# Designing a minibinder against a Legionella PPC domain-containing protein

The target was a PPC domain-containing protein from Legionella.

Target sequence: MHQDGYSPYILSLKEGDCLFKSIINYASYVNLKSASISGIGALSNVTIGFYHRDAKQHTKKLFPKTYEIASLTGNVTLAEQGWFVHIHAALGSDDFQLFGGHLIDAQASASTEILIFPLNYTVKREKHPDLDIKVISPFMNIENRGEYGNDR

Starting binder sequence: SNDVTVLIHETPEGTTYTFVLSREFAEEIERELGFKSRVKGGKPHVTVRSEEDFERVLALVQRLLRRQ

All structures and binding outcomes described here were predicted by computer, and none was measured experimentally.

## Step 1. I8D + L65D

Predicted affinity fell with the binder substitutions I8D + L65D. Both replaced hydrophobic side chains with charged ones, in the first strand and second helix respectively. Neither design could be placed reliably on the target, so contacts offered no explanation. The starting design remained the running best.

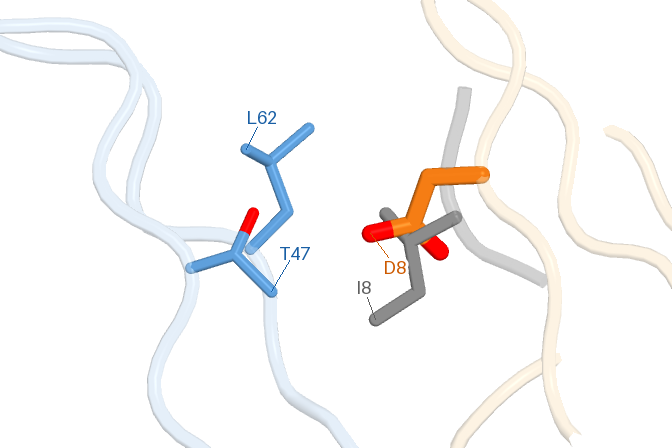
I8D near target T47 and L62, with the old binder overlaid on the new pose (old side chain gray, new orange, target residues blue). Each close-up shows one of several predicted models, with close polar atoms joined by dashes; the text follows the consensus of the predictions, so the two can differ.

## Step 2. D3E + F54V

D3E + F54V came out behind in the prediction. It lengthened an acidic loop residue and removed an aromatic ring from the second helix. The binding position was still uncertain, leaving the cause unknown.

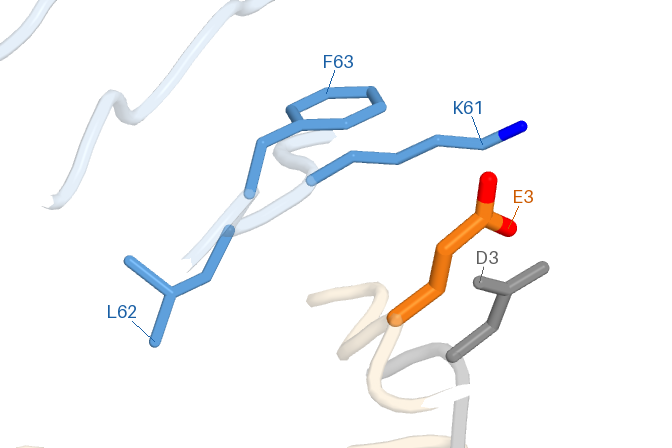
D3E near target K61, L62 and F63, with the old binder overlaid on the new pose.

## Step 3. V6L + H45Y

With V6L + H45Y, the design was predicted to bind more weakly. Side chains grew in the first and fourth strands, but no dependable arrangement on the target emerged to interpret.

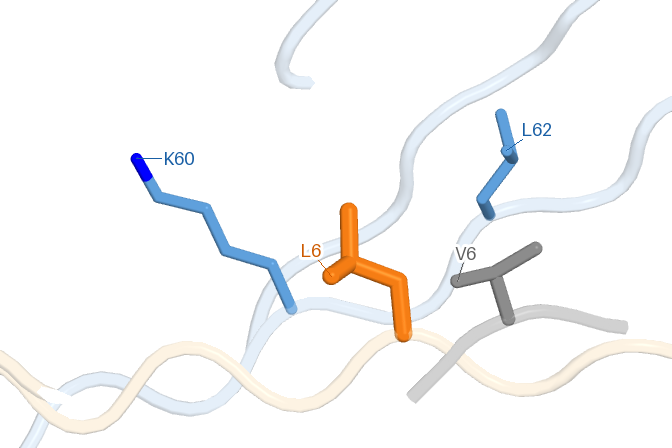
V6L beside target K60 and L62.

## Step 4. V4I + F19W

Predicted affinity rose with V4I + F19W, which became the running best. The binder now adopted a defined position, with loop residue I4 against target P64, while W19 in the second strand made no consistent contact. Isoleucine's extra carbon may have improved the fit to the proline ring, although the two substitutions were not separated here.

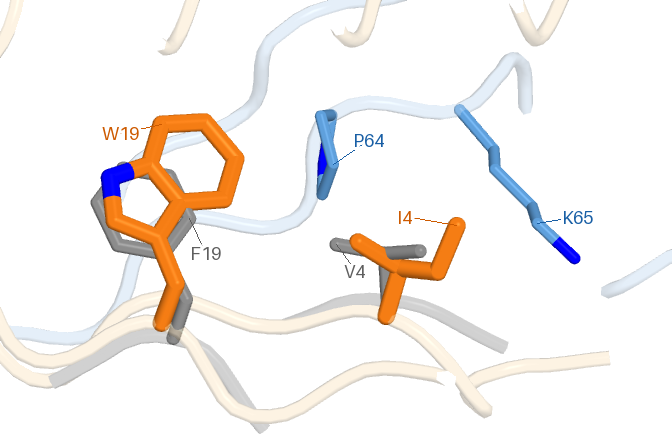
V4I and F19W with target P64 and K65.

## Step 5. S1D + R38K

S1D + R38K was predicted to be damaging. The backbone of binder S1 had hydrogen-bonded to target K65 and D94, whereas R38, in the binder's third strand, had no regular partner. The variant's placement became uncertain, possibly because the new aspartate repelled target D94.

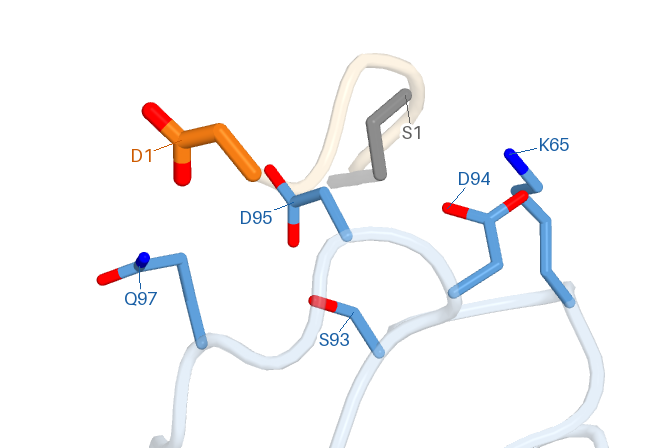
S1D among target K65, S93, D94, D95 and Q97.

## Step 6. L58I + L65F

Predicted affinity fell sharply with L58I + L65F. In the binder's second helix, L58 had grazed target L62 and L65 had rested against target K65. Afterwards the complex was poorly defined. Either isoleucine's branching near the backbone or phenylalanine's bulk could have disturbed this helix face.

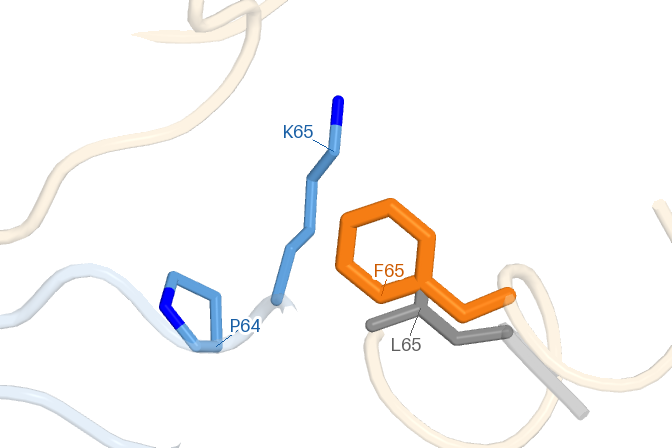
L65F near target P64 and K65.

## Step 7. L65V

L65V came out behind in the prediction, and the binder again lost its defined position. Lysine offers a hydrocarbon stretch beneath its charged tip, and valine may have been too short to reach that part of target K65. Valine also suits helices less well than leucine.

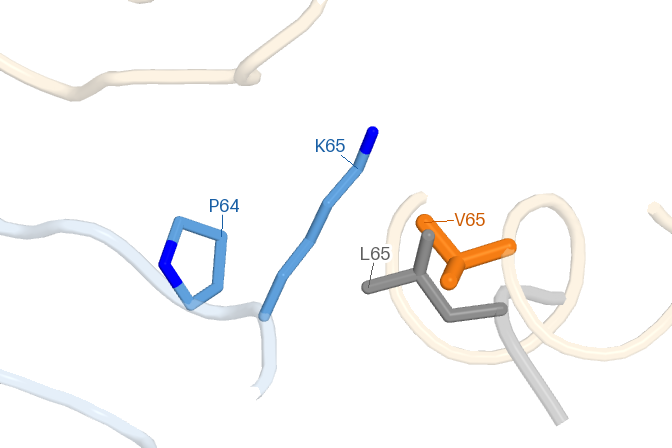
L65V near target P64 and K65.

## Step 8. T5V

The T5V variant was predicted to bind much more tightly and became the running best. This first-strand position lay against target K61 and F63 both before and after. Valine resembles threonine in shape but has a methyl in place of the hydroxyl, which probably suited the aromatic ring and lysine's hydrocarbon chain better. Binder W19 also gained contact with target P64.

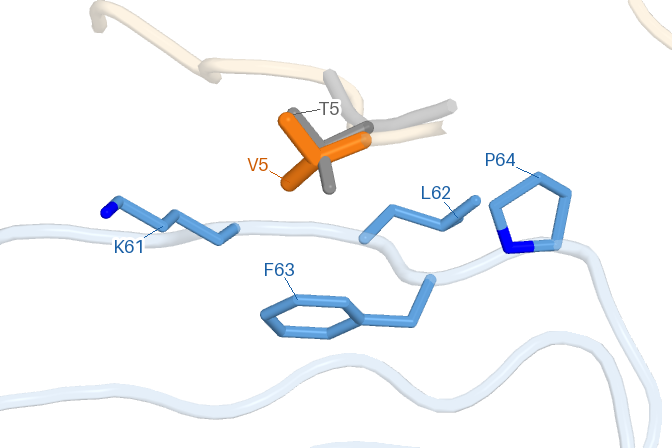
T5V with target K61, L62, F63 and P64.

## Step 9. V39I

V39I was predicted to be tolerated, with essentially no change. Neither side chain at this third-strand position consistently met the target, so the added carbon presumably had little to offer. V39 was retained.

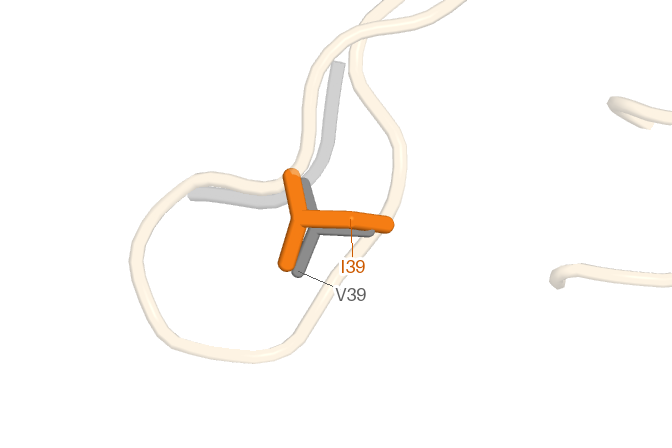
V39I, with no target residue near enough to be drawn.

## Step 10. W19F

The reversion W19F came out about level in the prediction. Phenylalanine lost the contact that tryptophan had made with target P64, suggesting that this contact mattered little and that V4I may have been the more useful half of step 4. The running best kept W19.

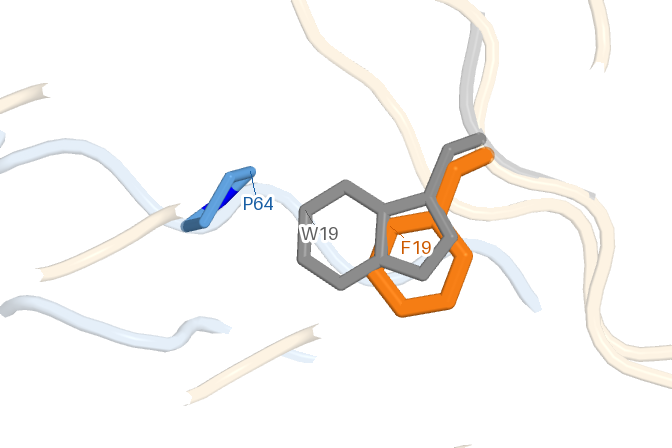
W19F near target P64.

## Step 11. I8T

I8T was predicted to be severely damaging. Binder I8 had lain against target K60 and shared a backbone hydrogen bond with it, as paired strands do. With threonine, no reliable placement remained. Because threonine offers the same backbone groups, the loss probably reflected its smaller, more polar side chain, consistent with the setback involving I8D in step 1.

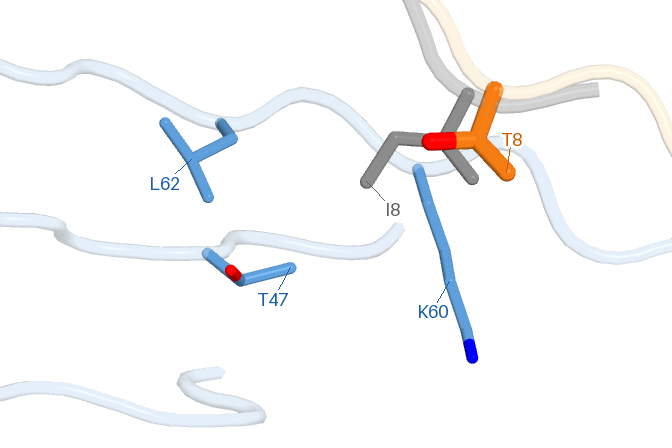
I8T near target T47, K60 and L62, with the variant overlaid on the earlier design's pose.

## Step 12. L58N + L65F

L58N + L65F came out far behind in the prediction. Binder L58 had lightly contacted target N45 and P64, and binder L65 had leaned on target K65, but the variant could not be positioned with confidence. Both pairs containing L65F had now fared badly, although both also removed L58, so either position could have been responsible.

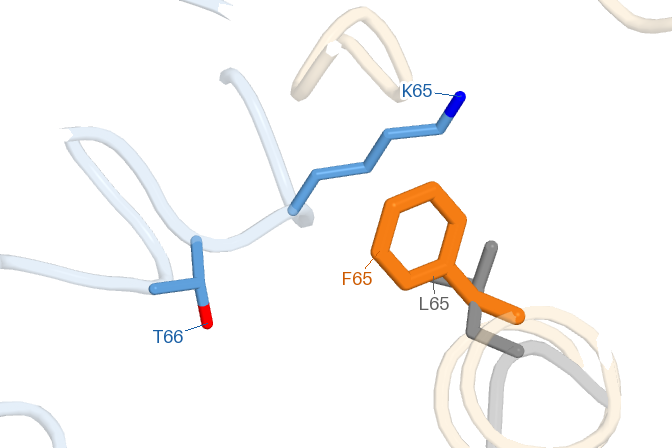
L65F near target K65 and T66, with the variant overlaid on the earlier design's pose.

## Step 13. S1D + I4V

With S1D + I4V, predicted affinity fell steeply. Binder residue 1 lost its backbone hydrogen bonds to target K65 and D94 and only brushed D95. Binder residue 4 kept its contact with target P64 but lost K65. Repulsion from the acidic target loop and reduced packing were both plausible causes.

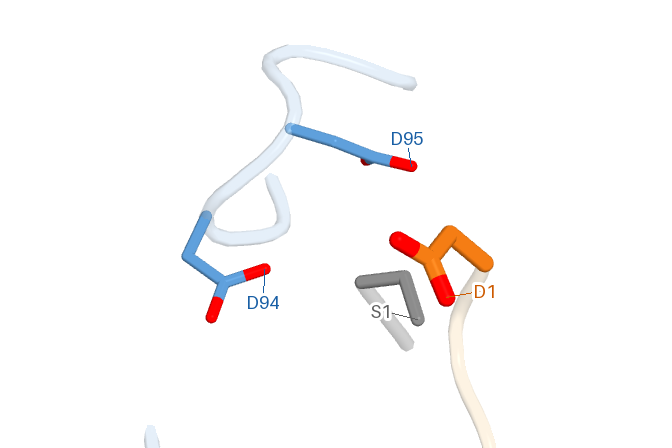
S1D beside target D94 and D95.

## Step 14. F54I

The F54I variant was predicted to bind more weakly. A marginal contact with target L62 disappeared, and a new backbone hydrogen bond from binder S1 to target D95 did not compensate. Like the valine in step 2, isoleucine is shorter than phenylalanine and branches near the backbone, which may have suited this helical site poorly.

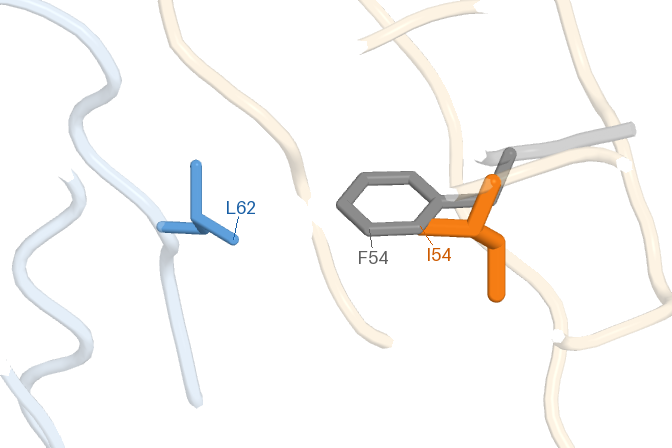
F54I near target L62.

## Step 15. E13K + F54M

E13K + F54M was predicted to be advantageous, and both substitutions entered the running best. Binder loop residue 13 had no lasting target contact with either charge, while M54 preserved the light contact with target L62. Flexible, helix-friendly methionine may have fitted better, or the altered charge may have helped, but the contacts did not explain the gain.

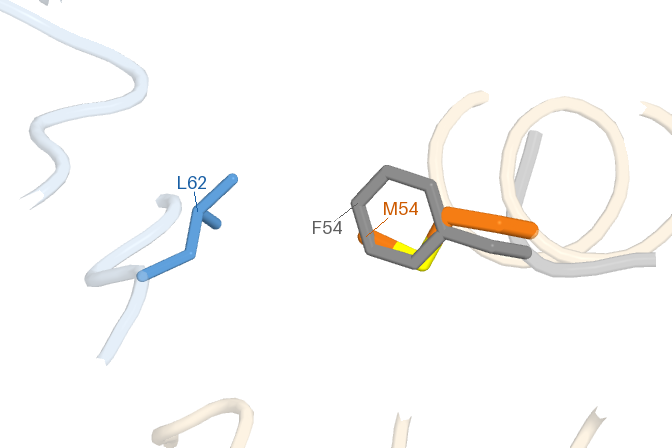
F54M near target L62.

## Step 16. N2L

Predicted affinity hardly moved with N2L. Both residues at this loop position lay against target F63 and F99, but leucine gave up a hydrogen bond to target Y67. Better hydrophobic contact may have balanced that loss. The running best kept N2.

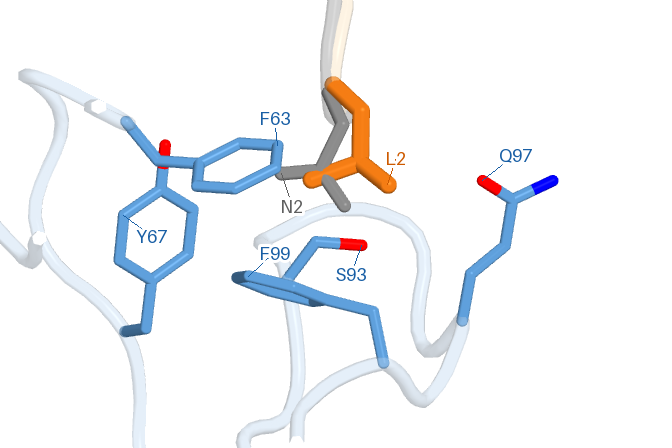
N2L among target F63, Y67, S93, Q97 and F99.

## Step 17. D3L

The D3L variant was predicted to bind far more weakly. Binder D3 had formed a salt bridge with target K65, whereas leucine settled against target F63, Y67 and F99. Meanwhile, binder N2 lost its contacts with target F63 and Y67, and binder S1 lost its backbone hydrogen bond to target D94. Leucine apparently competed with its neighbour for the aromatic patch, gaining hydrophobic contact at the expense of the loop's polar interactions.

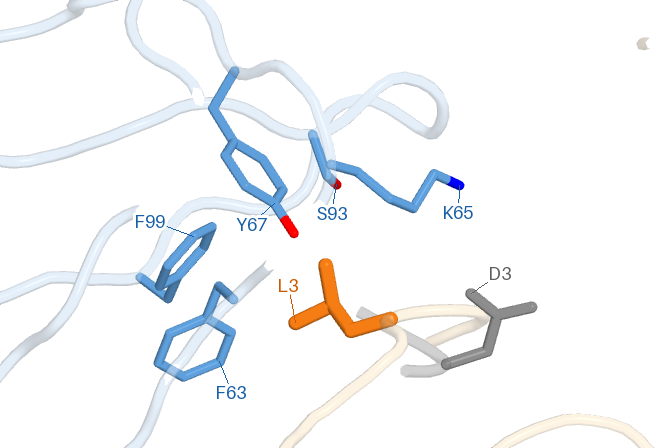
D3L among target F63, K65, Y67, S93 and F99.

## Step 18. E10K + Q62R

E10K + Q62R was predicted to be highly damaging. Binder E10, in the first strand, had lain alongside target K60 in a salt bridge, and lysine lost that contact, probably through repulsion. In the second helix, binder Q62 had hydrogen-bonded to target N45 and the backbone of P64, whereas arginine only skimmed target N45 and Q107. Either loss could have driven the result.

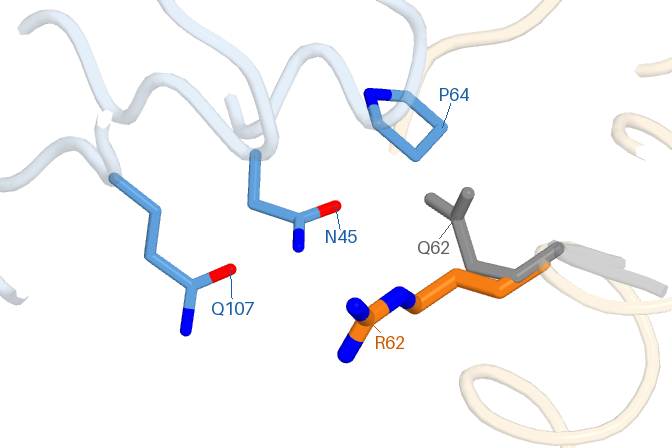
Q62R near target N45, P64 and Q107.

## The final design

The best design overall came from step 15 and carried V4I + T5V + E13K + F19W + F54M. It came out far ahead of the starting design in the prediction, with a confidently modelled interface.

Final binder sequence: SNDIVVLIHETPKGTTYTWVLSREFAEEIERELGFKSRVKGGKPHVTVRSEEDMERVLALVQRLLRRQ

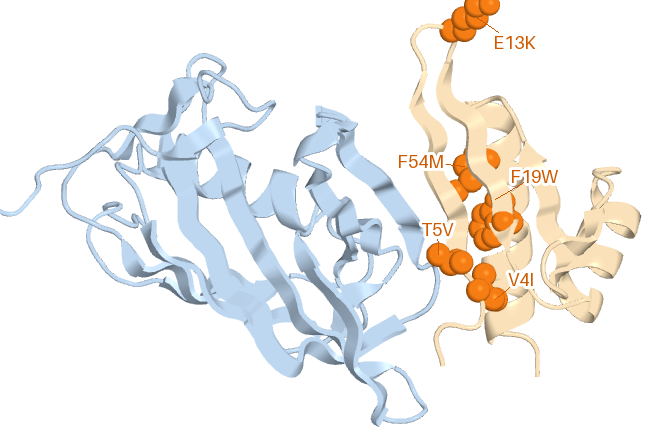
The final complex, with the target pale blue, the binder pale orange and side chains that differ from the start as orange spheres.

## What this target wants from a binder

The predictions favored a binder strand paired with the target's strand, through backbone hydrogen bonds from binder V6 to target L62 and from binder I8 to target K60. Hydrophobic side chains suited this stretch, where binder V5 and L7 met target K61, and V5 also met F63. The clearest evidence came from binder positions 5 and 8, where valine and isoleucine, respectively, were strongly preferred to threonine.

Acidic residues flanked this stretch, with binder D3 bridging to target K65 and binder E10 to target K60. The favored opening loop also had serine at position 1 near target D94, asparagine or leucine at position 2 on the aromatic patch, and isoleucine at position 4 against target P64. The binder's second helix supplied hydrogen bonds from Q62 and packing from L65.

The predictions argued against leucine at binder position 3, isoleucine at 54 and valine at 65. They also disfavored aspartate at 1, lysine at 10, arginine at 62, phenylalanine at 65 and replacement of L58, although these were only tried in pairs.